# Nanobody substitutions against an HTH cro/C1-type domain-containing protein

The target was an HTH cro/C1-type domain-containing protein.

Target sequence: MKLNIEKAKSLRKKRGYSQAYVGDYLGYSTKSAYSQLESGKRQPSIYRLGLLSKLYDVTVDELVEG

Starting nanobody (VHH), numbered sequentially along the chain: QLQLVESGGGLVQPGGSLRLSCEASGSTFDDYAFAWYRQAPGKQRELVAWIISGGATGYADSVKGRFTISRDNAKNTVYLQMNSLRPEDTAIYYCAASDETAEDAKYHWGKGTPVTVSS

Here is the predicted structure of the unmutated complex.
Amino acid sequence: MKLNIEKAKSLRKKRGYSQAYVGDYLGYSTKSAYSQLESGKRQPSIYRLGLLSKLYDVTVDELVEG
Amino acid sequence: QLQLVESGGGLVQPGGSLRLSCEASGSTFDDYAFAWYRQAPGKQRELVAWIISGGATGYADSVKGRFTISRDNAKNTVYLQMNSLRPEDTAIYYCAASDETAEDAKYHWGKGTPVTVSS
């Protein structure tokens, strides 16, 4: 399972959210954690994908590559 | 080490129902969120449904209203109730899990259970 990096970036920028704001919403303890998701260095848990889908108002399947 | 074993797949007619089970062992079940994925021949693996430890769920649009994911913490088991099955639901169904607290998720996968919907 991999986050769709391009879709995630697009949705965040469309909403005007900073990476720090999204990382805080997802409950990450480090400020760089979300930026590492968008660069592909880390992958989100199913729990955090669920939170992200709620934040961006999309389904989880839109956030992942098959 | 978390291990996942799926069961309940089989051959069923269109309009029929199946219940898939995913039994988890080797770690604390309550720390994990679970998902069902499926992969049809010649297609990419797709997310079907997910459930977190707090009970919230989500579904792919293609199965919403027909499939229900649930978890039984006492039995360390996640279920997928599949109703109103269609030929396009034919796939190998995989259970997946990830630790909810991990900042870099490690995904655990079962071996899959095949489902065939055919008359």

All structures and effects on binding described here were predicted by computer, not measured.

## CDR3 and the target segment around Ile46

The first candidate changed Ala102 to Gln and Tyr107 to Leu, both in the binder's CDR3 loop. The backbone of Ala102 had hydrogen-bonded to target Arg48, while Tyr107 had rested against target Met1, Ser45 and Ile46 and bonded to the backbone of Pro44 and Ile46. Predicted affinity was lower than for the starting design. No reliable bound arrangement emerged. Leucine cannot replace tyrosine's hydrogen bonds, a plausible cost, though either substitution could have been responsible.

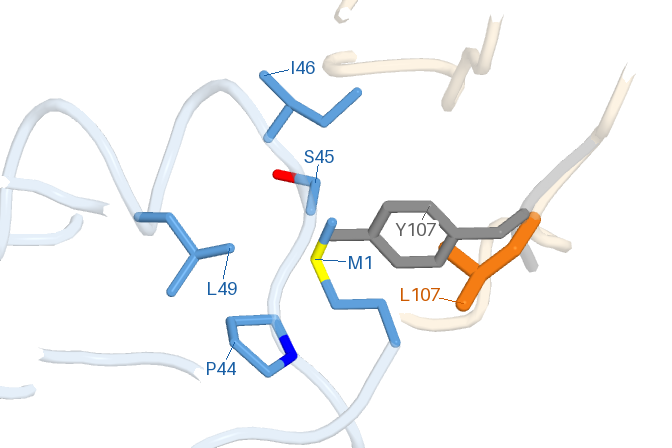
Tyr107 to Leu, with the old side chain in gray, the new one in orange, and target Met1, Pro44, Ser45, Ile46 and Leu49 in blue. In every panel, a dashed line is a polar contact in that particular model; some don't hold up in repeat predictions, and the text doesn't count them.

Ser98 to Arg was then paired with Tyr107 to Asn. Like the tyrosine, Ser98 in CDR3 had touched target Ser45 and Ile46 and hydrogen-bonded to the Ile46 backbone. The pair was predicted to be severely damaging, and the binder could not be placed with confidence. Arginine may have been too long for the serine's space, and asparagine too short to cover the tyrosine's.

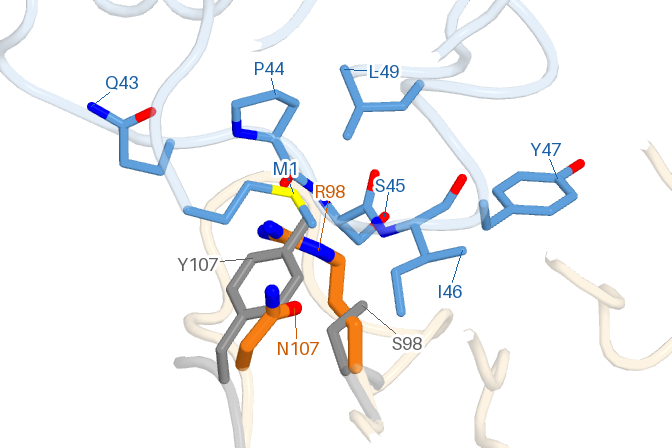
Ser98 to Arg and Tyr107 to Asn, beside target Met1 and the stretch from Gln43 to Tyr47.

The next candidate changed Ala35 to Trp in CDR1 and Ala105 to Trp in CDR3. Ala35 had only grazed target Ile46, whereas Ala105 had lain against target Pro44 and Ser45 and shared a backbone-to-backbone hydrogen bond with Gln43. Predicted affinity was much lower. The binding mode was uncertain, but replacing a methyl group with a bulky indole at either site could have held the two backbones apart.

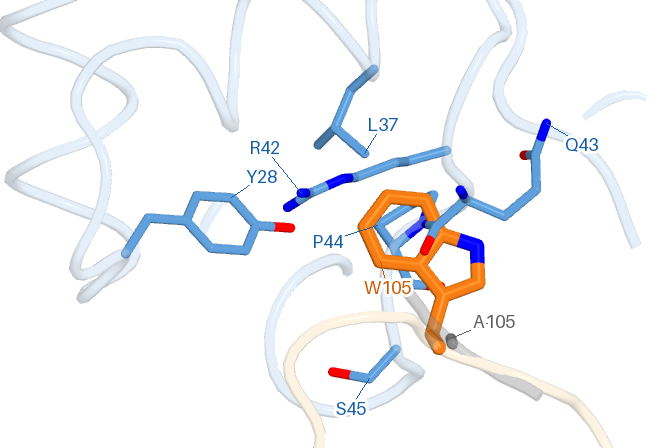
Ala105 to Trp, near target Tyr28, Leu37 and Arg42 through Ser45.

Tyr107 to Asp was tested alone, replacing the ring that had contacted target Met1, Ser45 and Ile46. It was predicted to be damaging. Although no dependable complex was obtained, this result isolated a contribution from the tyrosine. A short, charged side chain was probably a poor partner for the nonpolar methionine and isoleucine.

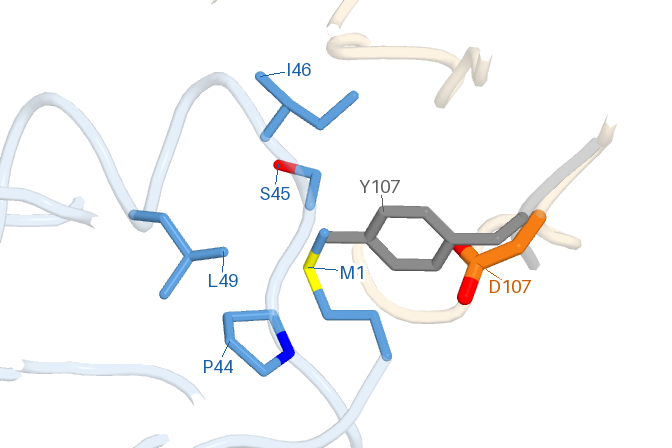
Tyr107 to Asp, with target Met1, Pro44, Ser45, Ile46 and Leu49.

Elsewhere in CDR3, Glu100 to Tyr altered a residue that had leaned on target Tyr47 and bonded through its own backbone to Arg48. Predicted affinity fell, and the new ring's contacts could not be established. A backbone bond need not depend on the side chain, so the original contacts did not clearly explain the loss.

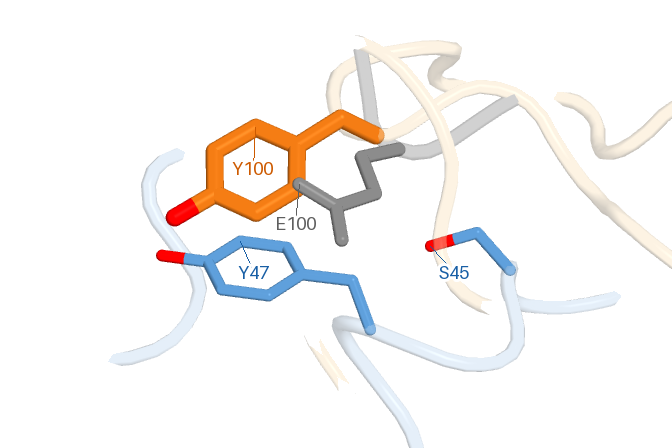
Glu100 to Tyr, beside target Ser45 and Tyr47.

Ser98 to Leu and Ala105 to Tyr came together. The two small binder residues had followed the target from Gln43 to Ile46, each hydrogen-bonding to its backbone. This candidate had a far lower predicted affinity than the starting design and no settled position on the target. Crowding was a likely cause, and leucine also lacked the serine hydroxyl, but the effects could not be separated.

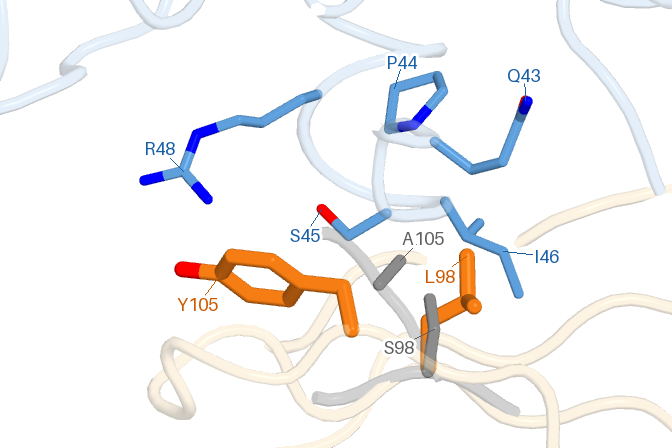
Ser98 to Leu and Ala105 to Tyr, along target Gln43 through Ile46 and Arg48.

Tyr107 to Thr exchanged the binder's link to the backbone of target Pro44 and Ile46 for another hydroxyl-bearing residue. The substitution was predicted to be damaging, and the modelled complex was unreliable. A hydroxyl alone seemed insufficient, presumably because the ring both supplied packing surface and carried that group far enough to reach the target.

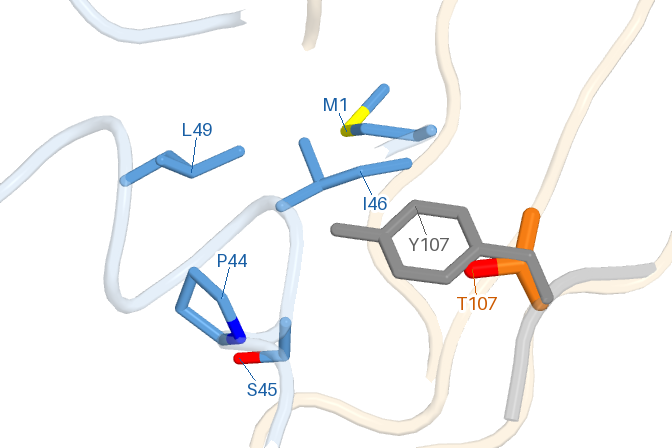
Tyr107 to Thr, facing target Met1, Pro44, Ser45, Ile46 and Leu49.

Another candidate combined Glu100 to His, at the contact with target Tyr47, and Tyr107 to Arg, at the contact with target Met1, Ser45 and Ile46. Predicted affinity dropped sharply, leaving no trustworthy contacts to inspect. Arginine has ample reach, but its charged tip may have suited this partly nonpolar site poorly. The histidine could also have contributed.

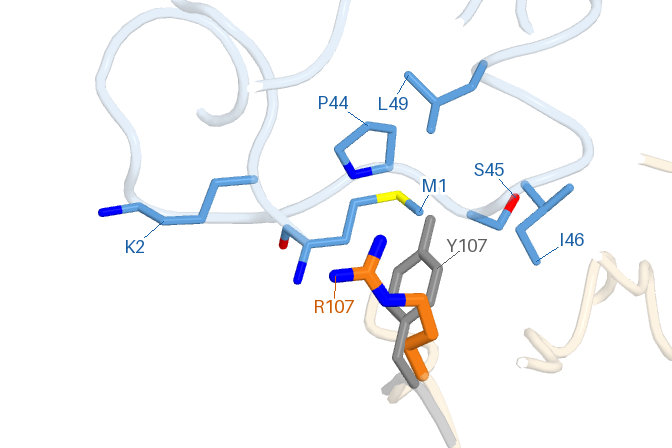
Tyr107 to Arg, among target Met1, Lys2, Pro44, Ile46 and neighboring residues.

## The CDR loops and the face around target Tyr47

Trp50 to Met in CDR2 was combined with Glu103 to Tyr in CDR3. Trp50 had covered target Gly50 and Val60. Glu103 had touched target Tyr28, hydrogen-bonded to Ser29 and formed a salt bridge with Arg42. The combination was predicted to be damaging, so the starting design remained the best design so far. With the new geometry unresolved, the smaller packing surface and the missing negative charge were both possible explanations.

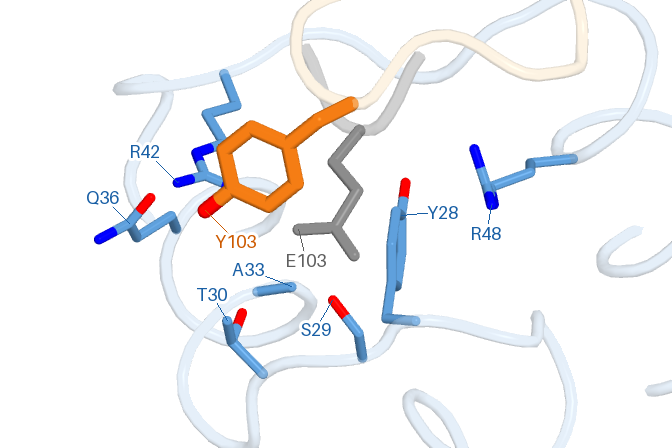
Glu103 to Tyr, with target residues including Tyr28, Ser29, Arg42 and Arg48.

Next came Asp99 to Leu and Asp104 to Tyr, both in CDR3. Asp99 had only brushed target Ser45, while Asp104 had lain against target Arg42 and hydrogen-bonded to the Gln43 backbone. Predicted affinity was higher, and both substitutions were carried forward.

Neither new side chain did much directly: Leu99 skimmed target Ser45, and Tyr104 scarcely reached Gln43. The binder as a whole shifted, however. Its framework residue Tyr37 left target Met1, settled against Gly50 and hydrogen-bonded to the backbone of Ile46 and Gly50. Binder Ala33 lost its contact with target Ile46, as did binder Leu47 with target Val60. The gain probably came from this repositioning, which could not be assigned to either substitution alone.

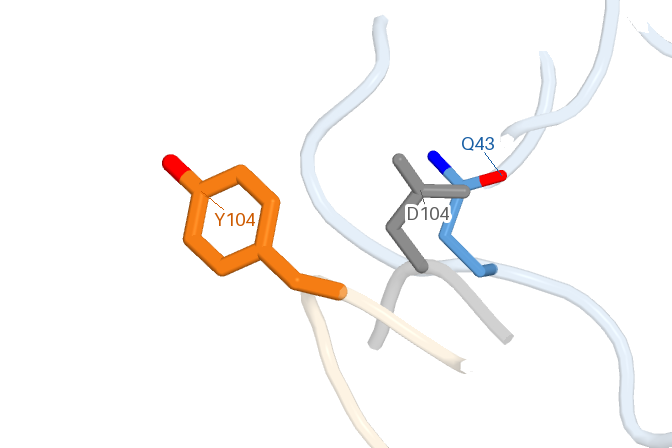
Asp104 to Tyr, shown with target Gln43.

On this new background, Glu100 to Phe was paired with Ala105 to Gln. In the shifted complex, Glu100 had hydrogen-bonded to target Tyr47 and Ala105 had rested on target Gln43. The candidate was predicted to be strongly damaging and was dropped. It gave no convincing complex. Phenylalanine could not have kept the side-chain hydrogen bond, and glutamine may have crowded position 105, as suspected for the earlier enlargements there.

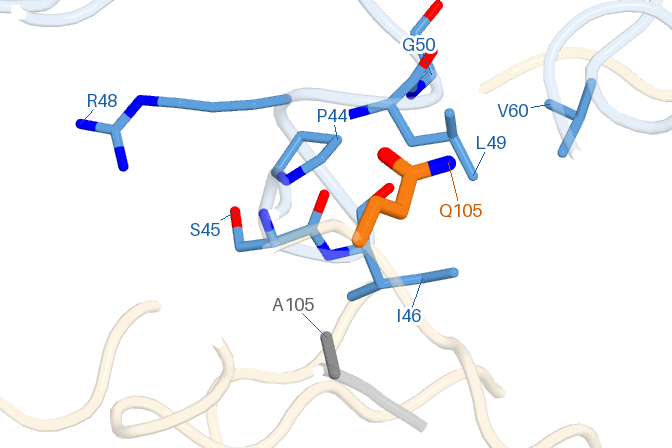
Ala105 to Gln, with target residues including Pro44, Ser45, Ile46 and Arg48.

Ile52 to Thr changed a CDR2 residue that had sat against target Tyr47. It was predicted to be advantageous and became part of the best design so far. Thr52 touched the same ring, so the contacts did not explain the improvement. One possibility was that a smaller, more polar side chain with the same branching fitted more comfortably there.

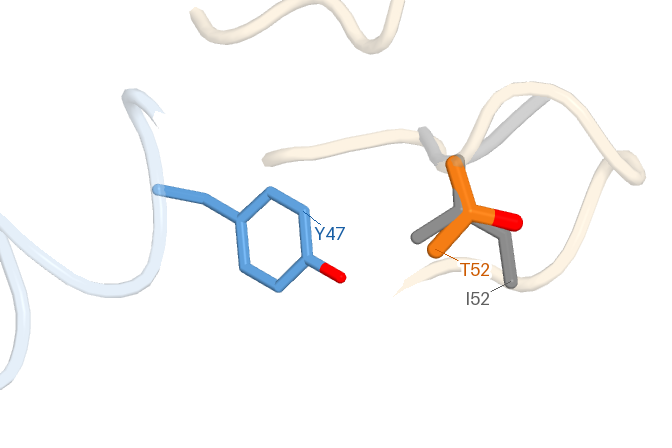
Ile52 to Thr, next to target Tyr47.

In CDR1, Ala33 to Trp replaced another residue that had sat against target Tyr47. Predicted affinity was far lower, and alanine was retained. The tryptophan had no well-defined placement. Aromatic rings can stack favorably, but a site where alanine already reached the target probably had no room for an indole.

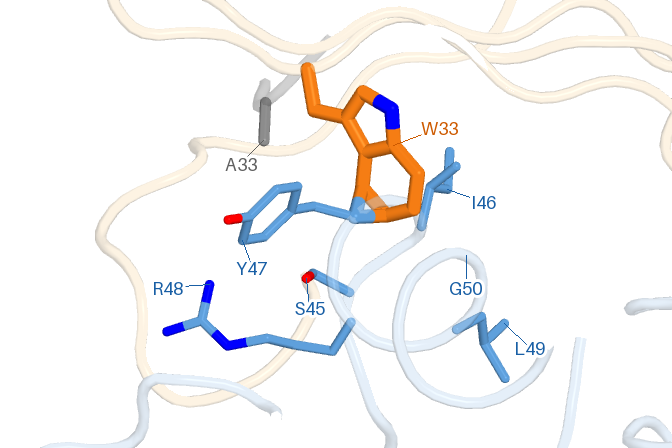
Ala33 to Trp, beside the target stretch from Ser45 to Gly50.

## CDR3 along target Pro44 to Arg48

Thr101 to Asp altered a CDR3 residue that had made no consistent contact with the target. Predicted affinity rose, and the substitution joined Leu99, Tyr104 and Thr52 in the best design so far. Asp101 formed a salt bridge with target Arg48, hydrogen-bonded to Tyr28 and the Ser45 backbone, and nestled against Tyr28 and Pro44. Its short carboxylate appeared well matched to a site that offered a positive charge and hydrogen-bond donors close together.

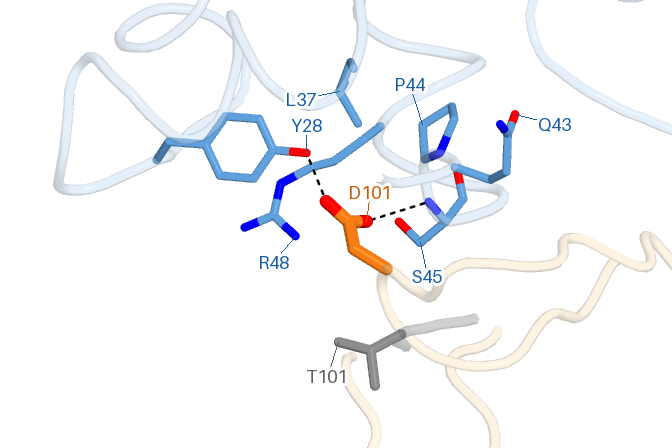
Thr101 to Asp, with target Tyr28, Leu37, Gln43, Pro44, Ser45 and Arg48.

Ser98 to Asn was then tested alone. The serine had kept its contacts with target Ser45 and Ile46, including the hydrogen bond to the Ile46 backbone. This modest chemical change was predicted to be highly damaging, and no credible binding mode remained. The site seemed to demand a precise fit, which a larger amide could not provide despite being polar.

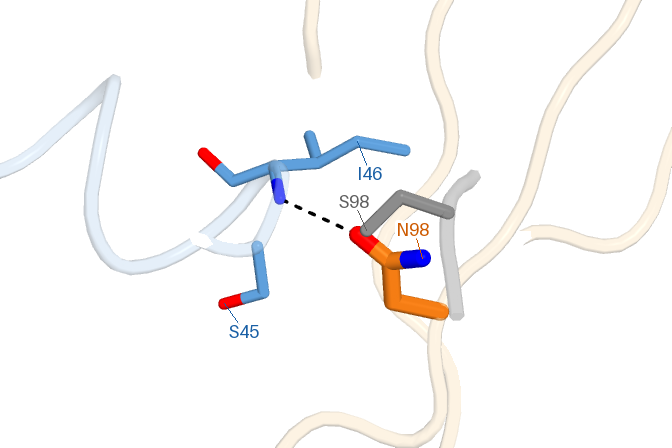
Ser98 to Asn, against target Ser45 and Ile46.

Ser98 to Asp, at the same contact with target Ser45 and Ile46, was combined with Tyr104 to Glu, where the ring had only grazed target Gln43. Predicted affinity was lower than for the best design so far. Asp98 preserved the serine's contacts and added a hydrogen bond to target Ser45, while Glu104 stayed at the margin near Gln43.

Target Ile46 lay at the start of a helix, where exposed backbone NH groups often accommodate a carboxylate, which may be why aspartate kept a defined complex when asparagine did not. The extra bond still brought no net gain. The cost of burying a charge, or the change at position 104, may have outweighed it.

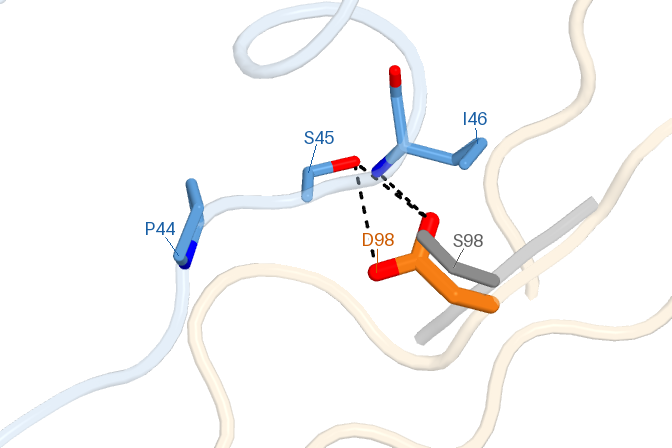
Ser98 to Asp, beside target Pro44, Ser45 and Ile46.

Tyr107 to Lys replaced a ring that, in the best design so far, had lain against target Met1, Ile46 and Leu49 and hydrogen-bonded to the Pro44 backbone. The result was a much lower predicted affinity, with the binder's position left in doubt. As with the other replacements here, the likely problem was the loss of a broad ring and a well-placed hydroxyl, perhaps compounded by a charge among nonpolar neighbors.

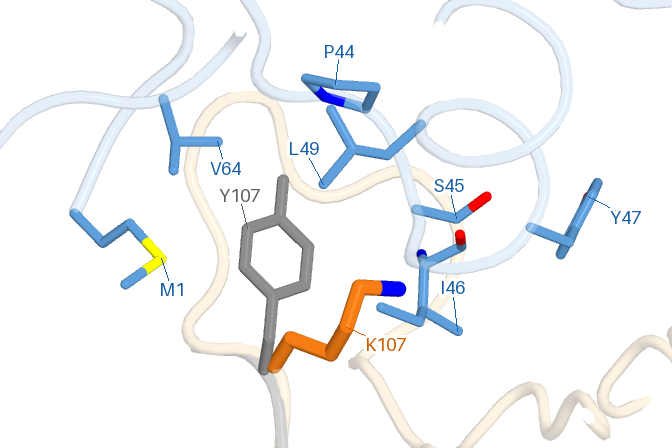
Tyr107 to Lys, with target residues including Met1, Pro44, Ile46 and Leu49.

Asp101 to Ser changed the residue that had engaged target Tyr28, Pro44, Ser45 and Arg48. It was predicted to be damaging, and aspartate stayed. Ser101 made only glancing contact with target Arg42 and Gln43. Since neither serine nor the original threonine engaged the aspartate's partners, the site appeared to favor a carboxylate over a small neutral polar group.

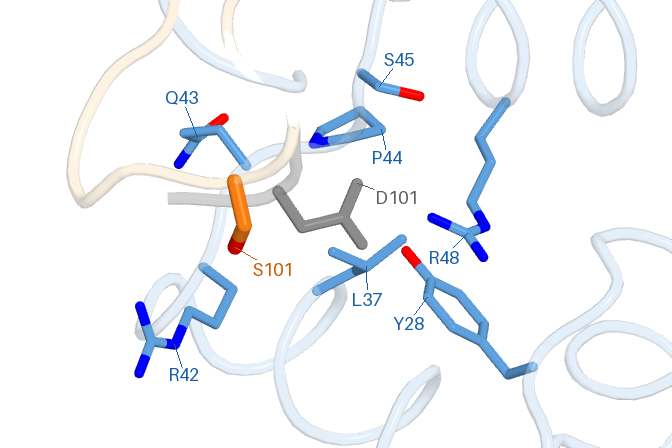
Asp101 to Ser, near target Tyr28, Leu37, Arg42 through Ser45, and Arg48.

Ser98 to Asp was also paired with Asp101 to Tyr. Ser98 had bonded to the backbone of target Ile46, and Asp101 had linked target Tyr28, Ser45 and Arg48. Predicted affinity was far lower, and the new contacts could not be assigned reliably. Tyrosine removed the charge needed for the salt bridge and may have been too bulky, while an acid at position 98 evidently did not compensate and may have added its own cost.

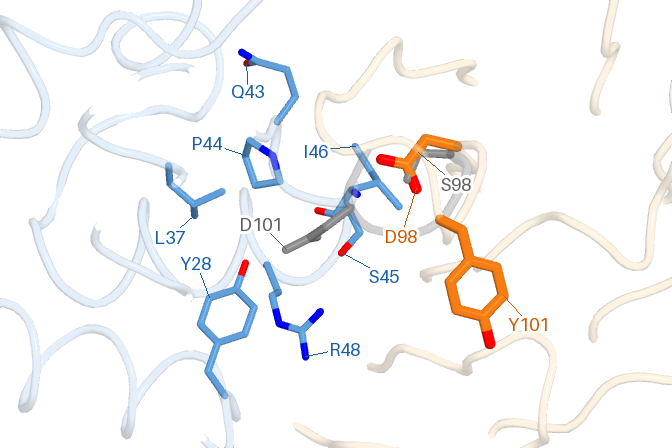
Ser98 to Asp and Asp101 to Tyr, with target Tyr28, Leu37, Gln43 through Ile46, and Arg48.

## The whole interface

The best design overall carried Ile52 to Thr, Asp99 to Leu, Thr101 to Asp and Asp104 to Tyr. Its predicted affinity was much higher than that of the starting design, although the interface was modelled with only moderate confidence.

Final sequence: QLQLVESGGGLVQPGGSLRLSCEASGSTFDDYAFAWYRQAPGKQRELVAWITSGGATGYADSVKGRFTISRDNAKNTVYLQMNSLRPEDTAIYYCAASLEDAEYAKYHWGKGTPVTVSS

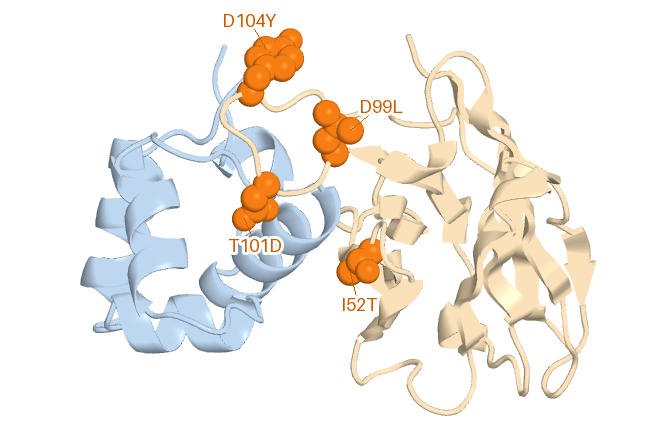
The whole final complex, with the target in pale blue, the binder in pale orange and the side chains that differ from the start as orange spheres.

The predictions favored a binder that followed the target closely from Gln43 to Leu51, hydrogen-bonding to its backbone and covering Ile46 and Tyr47. In CDR3, the best-supported preferences were a small serine at 98 for the backbone of target Ile46, an aspartate at 101 for the site formed by target Tyr28, Ser45 and Arg48, and a tyrosine at 107 to combine nonpolar packing with a bond to the target Pro44 backbone.

Around target Tyr47, the favored binder residues were a small Ala33, a compact Thr52 and a hydrogen-bonding Glu100. Leu99 and Tyr104 were favored as a pair, apparently for their effect on how the binder sat. Binder Tyr37, Leu47, Trp50 and Trp109 added aromatic and aliphatic packing along the target helix, though none was tested alone.

The predictions argued against replacing binder Tyr107, enlarging Ser98 or Ala33, or giving up the acids at 100 and 101. Larger residues at 105 were also disfavored, although they appeared only in paired substitutions. Where a small residue already met this target, the predictions favored keeping it small.